# Substitutions at the interface of a CheW minibinder

A tryptophan on a strand of the chemotaxis protein CheW from Hyellaceae marks the site examined here, together with nearby isoleucines and a loop bearing methionine, proline and tyrosine. The binder is a helical protein of 65 residues.

Target sequence: MASNLSIKSGETALFYGNAKPAPPDQPSSDSTLAQQQQFLRLNISPETVALLPIKEISEVLNISTEQITPMPYMSPWIMGTHNWQGNILWLIDLGYLIGLQPLGQQVSASSYTAAILQFRFPNSNQAVGVVVNQVGNIERLNINSIQPPSLSPDNKELAKLLQGYWLKSEQELLAVLKPDALVQAISQPKN

Starting binder: NIILWQFKLLVNWLQHDEIRSQFEKVIDKIEAVYDRDDLGEEDYAEIREYERQLYKLFNELAALR

Predicted complex (target, then binder):
């Protein structure tokens, strides 16, 4: 059902006939076709919710604290490693990466929730676990309705990762993460 | 090569110059093998030995905590 959103009446073929996505910075472009994409809600903290395209997430794991090997001399948002299917899985504290408090200081937990991200390197079978407070529901939204980010953001680290914001309702404005920016932030040393 | 890219990420995150250099030297050797013409079984065996060296360095690093 969710992957097969049916637009039965009033459907236009404007984007279908062209088969090309609109440029990202085309502000006059309006989607008369269902440019719907599925996003996963990431509760980075109790107060901070972000969206990431679900196609970037291969799996969600619950990893016990004992299964995490801390690594010395690493960027501070590296929580450590987990042995996943016989391979190294790096665990990233997403909240800490964007300037929030470390997740372990916010909650006392015997386990953590990680969304497994695939990196988009040329030979990319790379996976990294993005650790969050909680993984929420799947949201379906029109990518052309994503509002551009603020020119004067309060959180400059989060702003670097934003595609924009999505107004789901009068009371709910959700940050939409840009997968390429997240991968770049994870791949770069902090200093 | 998935193993190579995992260790390139580690190198980006390391905050210790000497330890980072140890990983970089082995990564450079792997990349040099991939630059050869017409790779054969002996070349892939050499890559696997360098990968073993990377895992050895990784375990030594993990033990320092």
């Amino acid at each position: 059902m969710a992957s097969n959103l049916s637009i039965k009446s009033g459907e236009t073929a404007l984007f279908y006939g062209n088969a090309k996505p609109a440029p990202p910075d085309q502000p006059s472009s309006d989607s008369t076709l269902a440019q719907q994409q599925q996003f996963l809600r990431l509760n980075i903290s109790p107060e901070t919710v972000a969206l990431l395209p679900i196609k970037e997430i291969s799996e969600v794991l619950n990893i016990s604290t004992e299964q995490i090997t801390p690594m010395p001399y690493m960027s501070p948002w590296i929580m450590g490693t987990h042995n996943w299917q016989g391979n190294i899985l790096w665990l990233i504290d997403l909240g800490y990466l964007i300037g929030l408090q470390p997740l372990g200081q916010q909650v006392s937990a015997s386990s953590y929730t990680a969304a497994i991200l695939q990196f988009r390197f040329p030979n990319s079978n790379q996976a990294v676990g993005v650790v969050v407070n909680q993984v929420g529901n799947i949201e379906r939204l029109n990518i052309n309705s994503i509002q551009p980010p603020s020119l004067s953001p309060d959180n400059k680290e989060l702003a670097k990762l934003l595609q924009g914001y999505w107004l789901k309702s009068e009371q709910e404005l959700l940050a939409v993460l840009k997968p390429d920016a997240l991968v770049q932030a994870i791949s770069q040393p902090k200093n | 090569n998935i193993i190579l890219w995992q260790f390139k990420l580690l190198v980006n995150w390391l905050q210790h110059d000497e330890i980072r250099s140890q990983f970089e030297k082995v990564i450079d050797k792997i990349e040099a093998v991939y630059d050869r013409d017409d790779l054969g079984e002996e070349d892939y065996a050499e890559i696997r030995e360098y990968e073993r060296q990377l895992y050895k360095l990784f375990n030594e690093l993990a033990a320092l905590r």

The binder's first and third helices meet target I88 and W90, while its first loop and C-terminal end lie against the target loop from P70 to M74. All structures and outcomes are computed predictions, not measurements. Each step makes one substitution in the best design so far.

## Step 1: L10G

L10G removes a side chain in the binder's first helix that rests on target W90. It yields a binder predicted to grip the target far less firmly than the starting design, and is dropped. No reliable pose emerges. Glycine probably both uncovers the tryptophan and destabilizes the helix.

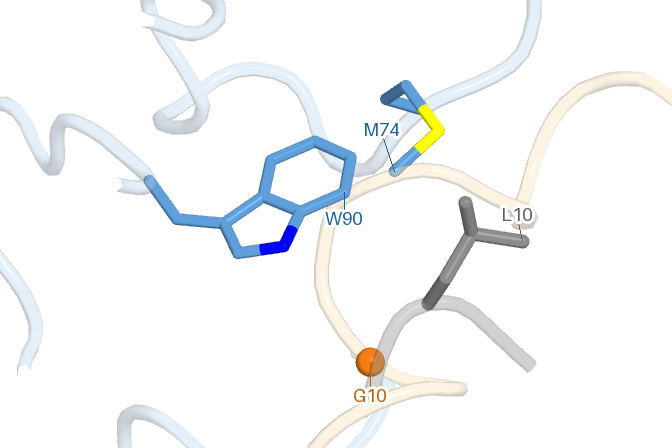
L10G, laid onto the earlier design's pose, is shown with the old side chain in gray, the new residue in orange and target M74 and W90 in blue. Here and below, any dashes link polar atoms that lie close in one sampled model; the description keeps to bonds found in a majority of the models.

## Step 2: L9H

L9H replaces a first-helix leucine that touches target S187. The variant is predicted to bind less tightly than the starting design, so leucine stays. Histidine meets target F121 instead, while binder N12 loses its hydrogen bond to the S187 backbone and binder W13 loses target I92. The more polar ring may unsettle this stretch of helix.

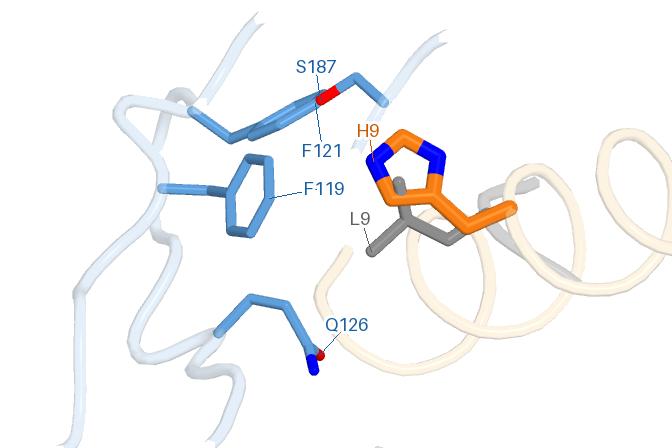
L9H is shown with target F119, F121, Q126 and S187.

## Step 3: Q15S

Q15S shortens a binder loop residue that touches target M74 and shares a backbone-to-backbone hydrogen bond with target Y73. The prediction is that binding remains about the same, and glutamine is retained. Serine gives up M74 but keeps the backbone bond and adds another to the Y73 backbone, suggesting that the main chain matters most here.

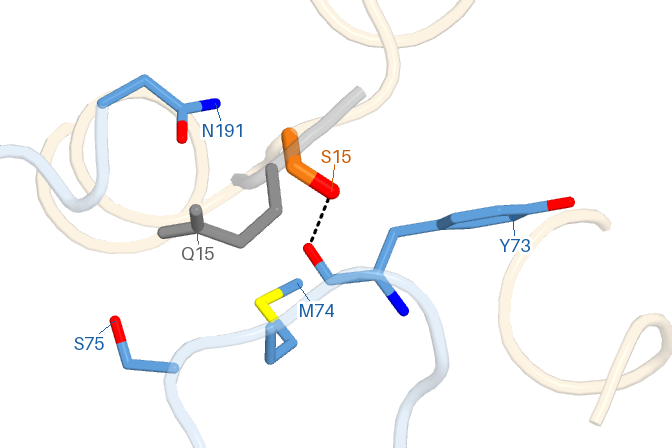
Q15S is shown with target Y73, M74, S75 and N191.

## Step 4: L61K

L61K changes a leucine in the binder's third helix that lies against target M71 and P72. Introducing it is expected to lower binding sharply, and it is discarded. Lysine reaches only M71. Binder F23 gains contact with that methionine, but binder A62 loses it and binder F58 leaves target I88. A charge probably suits this nonpolar patch poorly.

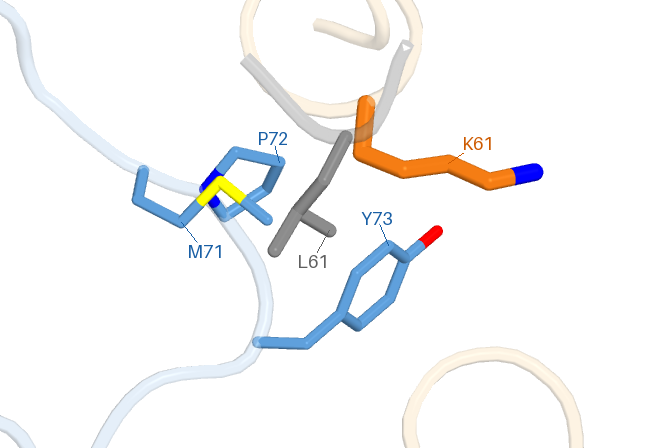
L61K is shown with target M71, P72 and Y73.

## Step 5: W5F

W5F puts a smaller ring in the first helix, where tryptophan touches target Q126. It yields a binder predicted to grip more firmly than the starting design, and this becomes the best design so far. Phenylalanine keeps Q126 and also reaches target F119, an aromatic pairing that may account for the gain.

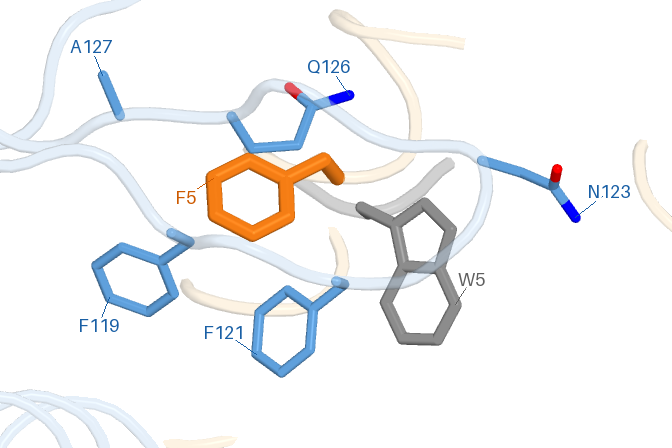
W5F is shown with target F119, F121, N123, Q126 and A127.

## Step 6: W13R

W13R alters the end of the first helix, where tryptophan sits among target M74, W77, I78, W90 and I92 and hydrogen-bonds to the S75 and I186 backbones. The modelled complex is far less tight than that of the best design so far, and the substitution is dropped. The binder adopts a different pose, with arginine against target Y73 and bonded to the Y73 and M74 backbones. The hydrophobic pocket probably cannot accommodate a charge.

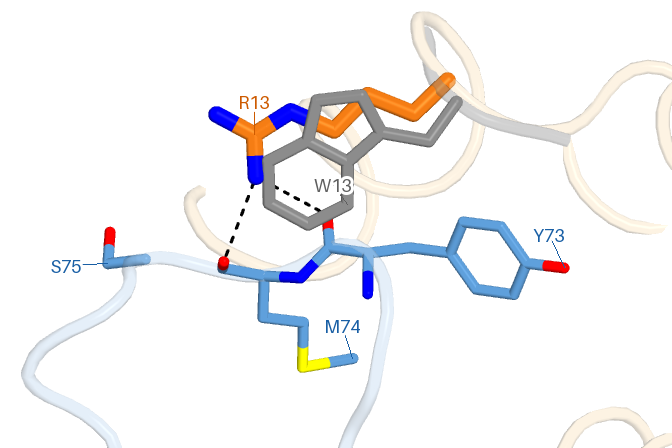
W13R is shown with target Y73, M74 and S75, the old binder laid onto the new pose.

## Step 7: F5L

F5L exchanges the binder ring that touches target F119 and Q126 for an aliphatic side chain. The prediction is that this weakens binding, so phenylalanine stays. Leucine contacts target F121, S124 and Q126 but not F119, and binder W13 loses target I92. A flat aromatic face may fit this surface better.

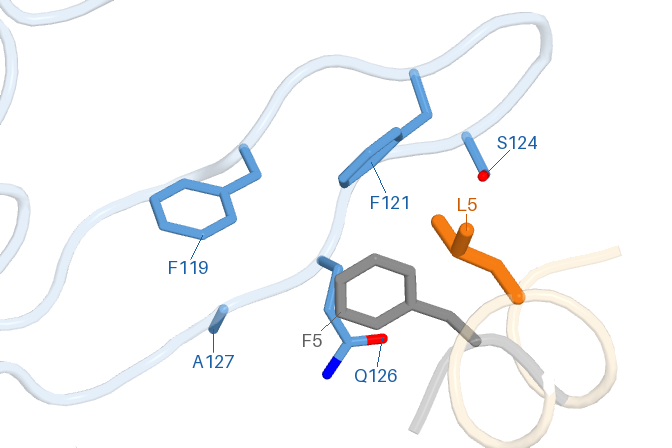
F5L is shown with target F119, F121, S124, Q126 and A127.

## Step 8: N12W

N12W enlarges a first-helix residue that hydrogen-bonds to the target S187 backbone and touches target P189. Introducing it is expected to lower binding, and it is not kept. Tryptophan retains P189 without the hydrogen bond, and the bonds from binder Q6 to target I88 and binder W13 to target S75 also disappear. Its bulk may displace the helix.

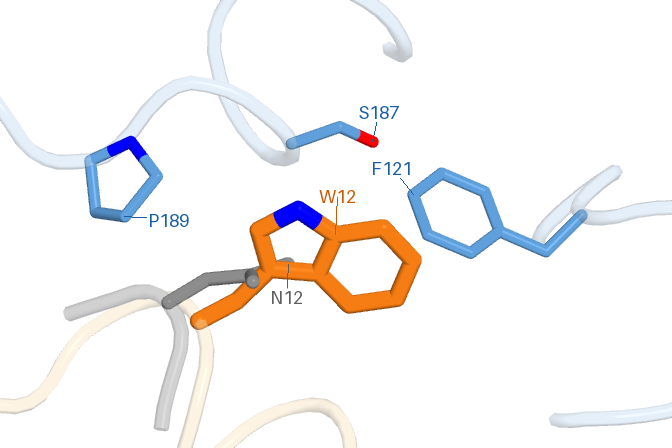
N12W is shown with target F121, S187 and P189.

## Step 9: Y55V

Y55V shortens a third-helix residue that leans on target I88. It yields a binder predicted to hold the target less firmly than the best design so far, and is set aside. Valine makes no consistent contact with the target, probably because it cannot span the gap.

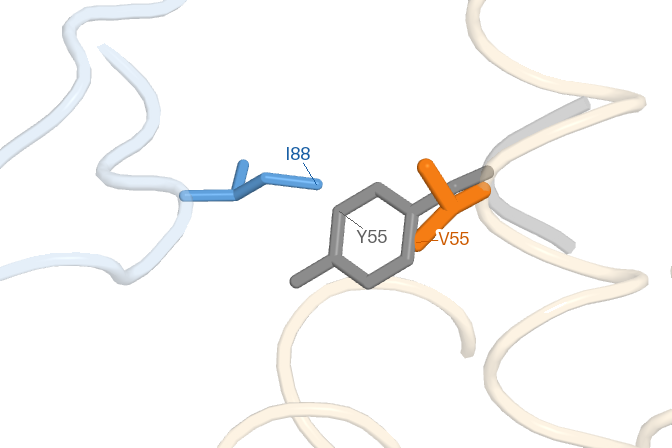
Y55V is shown with target I88.

## Step 10: F7A

F7A removes a first-helix ring that also lies against target I88. The variant is computed to bind less tightly, so phenylalanine remains. Alanine has no lasting target contact, and a new hydrogen bond from binder Q6 to target W90 apparently cannot make up for the lost nonpolar cover.

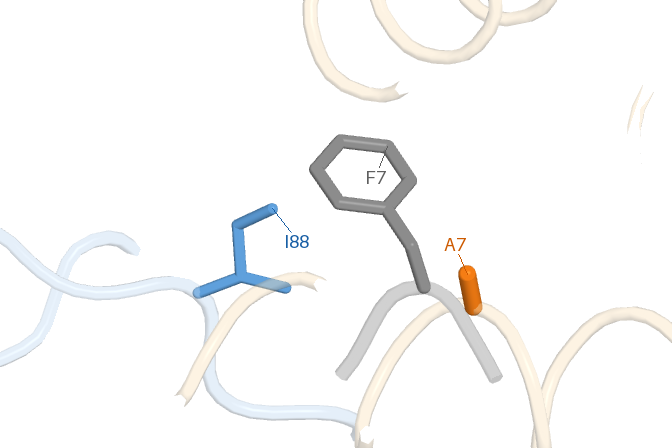
F7A is shown with target I88.

## Step 11: W13I

W13I places a smaller, branched side chain where the binder's tryptophan meets target M74, W77, I78, W90 and I92. The prediction is that binding is essentially unchanged, and tryptophan is retained. Isoleucine keeps M74, I78 and W90 but lacks the hydrogen bonds to target S75 and I186. Partial hydrophobic filling seems sufficient, perhaps helped by new contacts such as binder L9 with I186 and binder Q15 with S75.

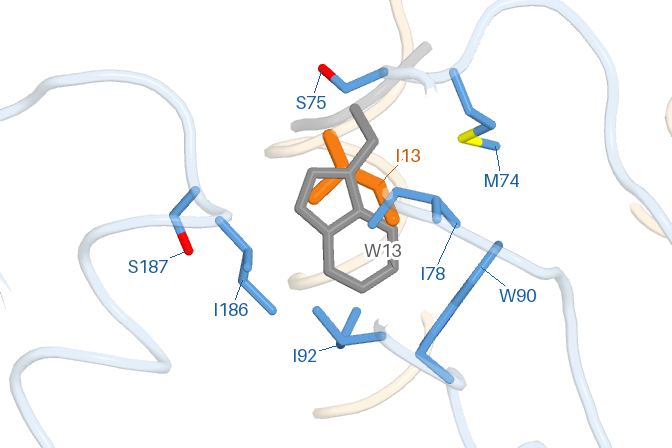
W13I is shown with target M74, S75, I78, W90, I92, I186 and S187.

## Step 12: Q6R

Q6R replaces a first-helix glutamine that hydrogen-bonds to the target I88 and A127 backbones and lies against I88 and W90, its own backbone bonding to W90. Introducing it is expected to lower binding greatly, and it is discarded. Arginine only grazes target N87, I88 and Q126, while binder F5 loses target F119 and binder W13 loses target I92. The long, charged side chain probably cannot fit where the amide does.

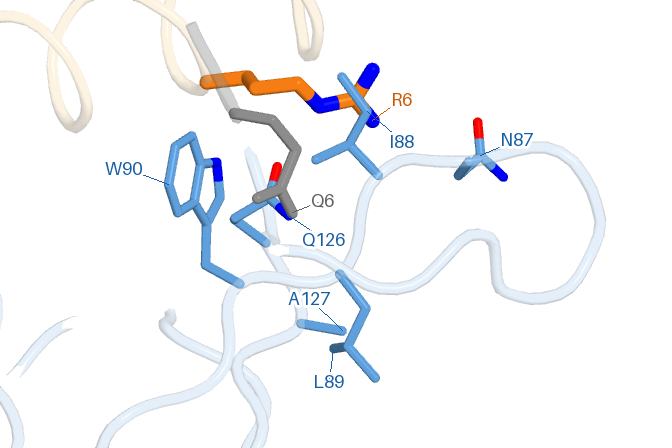
Q6R is shown with target N87, I88, L89, W90, Q126 and A127.

## Step 13: Q6L

Q6L swaps the same glutamine, with its bonds to target I88 and A127, for a nonpolar residue of similar size. It yields a binder predicted to grip less firmly than the best design so far, and is dropped. Leucine touches I88 but forms no hydrogen bonds. The loss is milder than with arginine, suggesting that both fit and hydrogen bonding count.

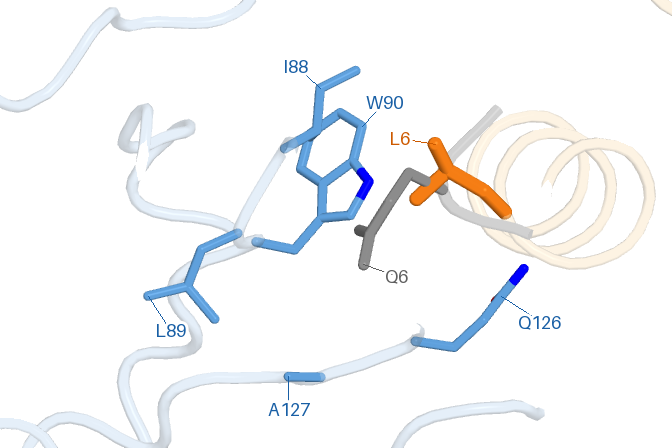
Q6L is shown with target I88, L89, W90, Q126 and A127.

## Step 14: I19E

I19E adds a charge in the binder's second helix, where isoleucine contacts target Y73. The modelled complex is about as tight as that of the best design so far, which stays in place. Glutamate hardly reaches Y73, but binder L61 now meets that ring and may compensate.

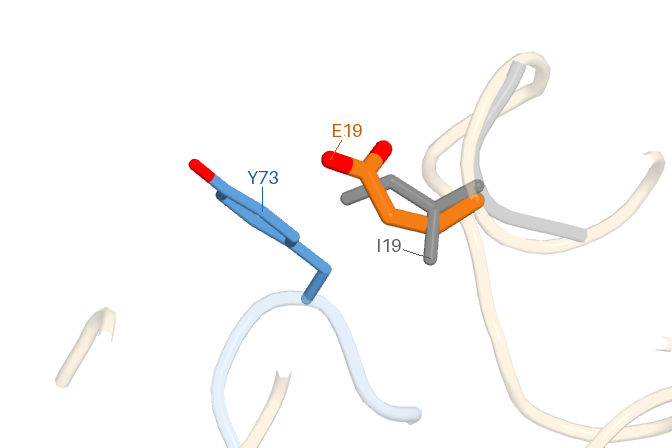
I19E is shown with target Y73.

## Step 15: Y55W

Y55W enlarges the third-helix ring beside target I88. The prediction is that this weakens binding greatly, so tyrosine stays. Tryptophan still touches I88, and binder Q6 gains a hydrogen bond to target W90, so the contacts do not explain the loss. Together with Y55V, the result suggests a narrow tolerance for size or shape.

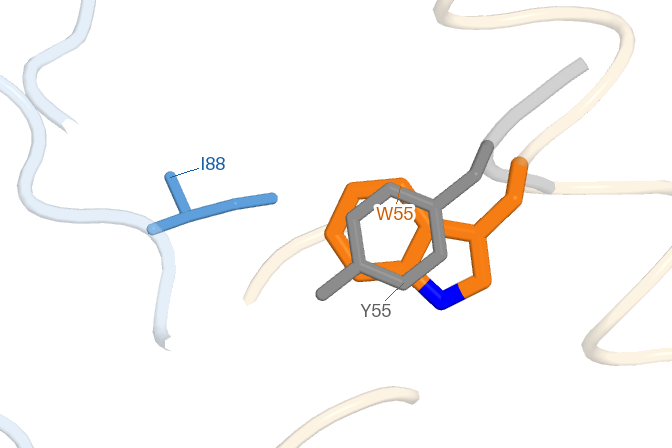
Y55W is shown with target I88.

## Step 16: F58L

F58L trims a third-helix residue that contacts target M71, T81, I88 and W90. Introducing it is expected to raise binding, and it joins W5F in the best design so far. Leucine keeps only M71 and I88. Binder Q6 trades its bond to the I88 backbone for one to the W90 backbone, binder L10 reaches target M74, and binder N12 gains a backbone bond with target K190, although binder W13 loses its bond with target S75. The smaller residue may let the first helix settle more favorably.

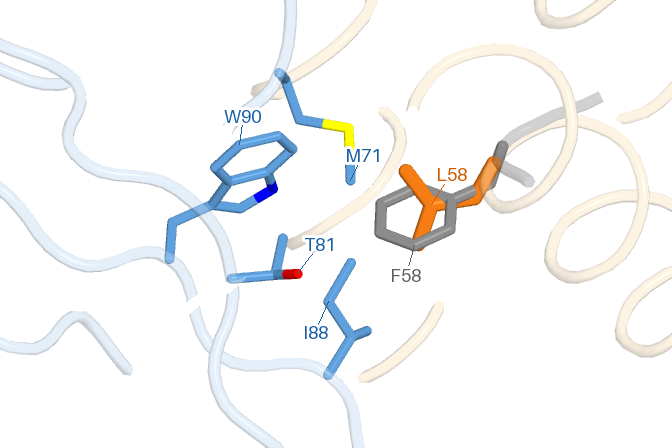
F58L is shown with target M71, T81, I88 and W90.

## Step 17: F5W

F5W restores the original tryptophan in the binder carrying L58, where phenylalanine touches only target Q126. It yields a binder predicted to grip about as firmly as the best design so far, and F5 is retained. Tryptophan contacts target Q126, A127 and V183. The advantage of phenylalanine in step 5 thus appears to depend on the rest of the interface.

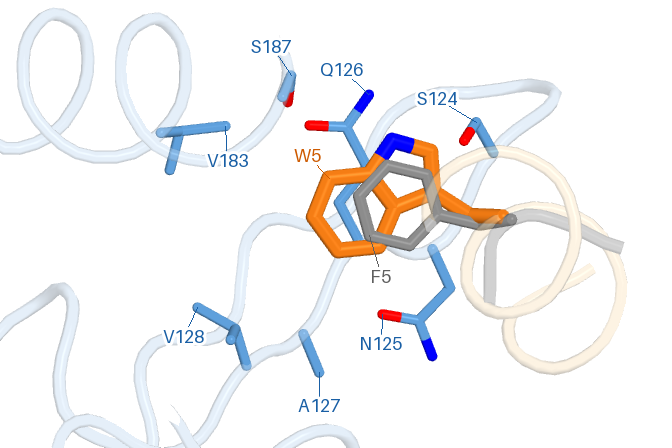
F5W is shown with target S124, N125, Q126, A127, V128, V183 and S187.

## Step 18: W13R

W13R is now made alongside binder L58, with the tryptophan lying among target M74, W77, I78, W90, I92 and I186. The variant is predicted to bind far less tightly than the best design so far, and is discarded. The pose again changes, and arginine bonds to the target Y73 and M74 backbones, supporting the inference that the pocket excludes a charge.

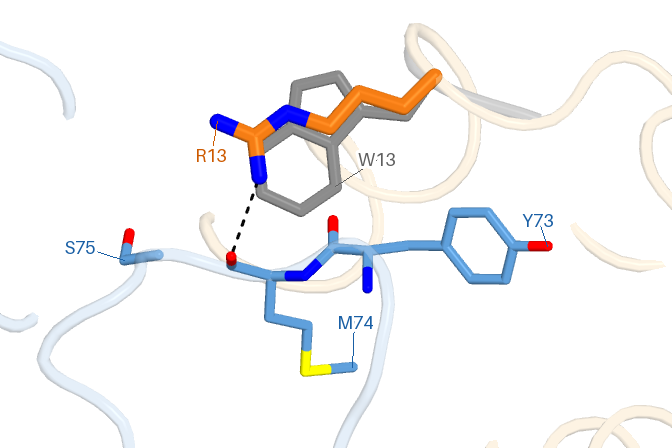
W13R is shown with target Y73, M74 and S75, the old binder laid onto the new pose.

## The design with W5F and F58L

The overall best design comes from step 16 and carries W5F and F58L. Its interface is modelled with confidence, and it is predicted to bind far more tightly than the starting design.

Final binder: NIILFQFKLLVNWLQHDEIRSQFEKVIDKIEAVYDRDDLGEEDYAEIREYERQLYKLLNELAALR

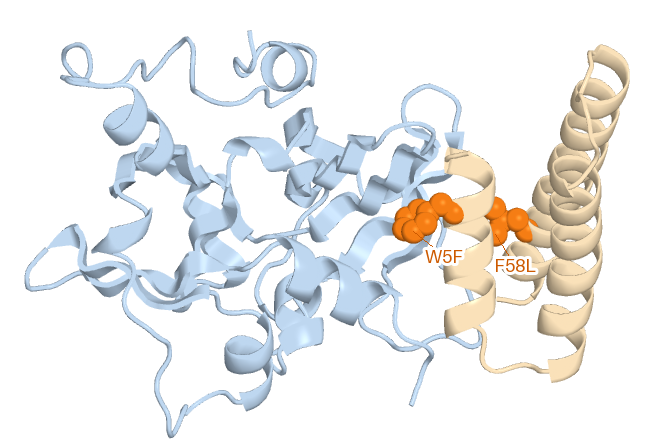
The whole final complex is shown with the target in pale blue, the binder in pale orange and the side chains changed by W5F and F58L as orange spheres.

## What CheW wants from a binder

The predictions favor nonpolar cover over the target's strand and adjoining loop: binder L10 on target W90, binder F7 and Y55 on target I88, and binder L61 on target M71 and P72. Binder position 13 needs a hydrophobic side chain for the pocket beside W90, with isoleucine serving about as well as tryptophan. More bulk is not always useful, since leucine outperforms phenylalanine at binder position 58 and tyrosine outperforms both valine and tryptophan at 55. Position 5 favors an aromatic ring, and position 9 favors leucine over histidine.

The favored polar residues are binder Q6 and N12, neutral amides that hydrogen-bond to the target backbone, while binder positions 15 and 19 tolerate serine and glutamate, respectively. The predictions argue against arginine at binder positions 6 and 13, lysine at 61, leucine at 5 and 6, tryptophan at 12 and 55, and stripping the side chains from 7 and 10.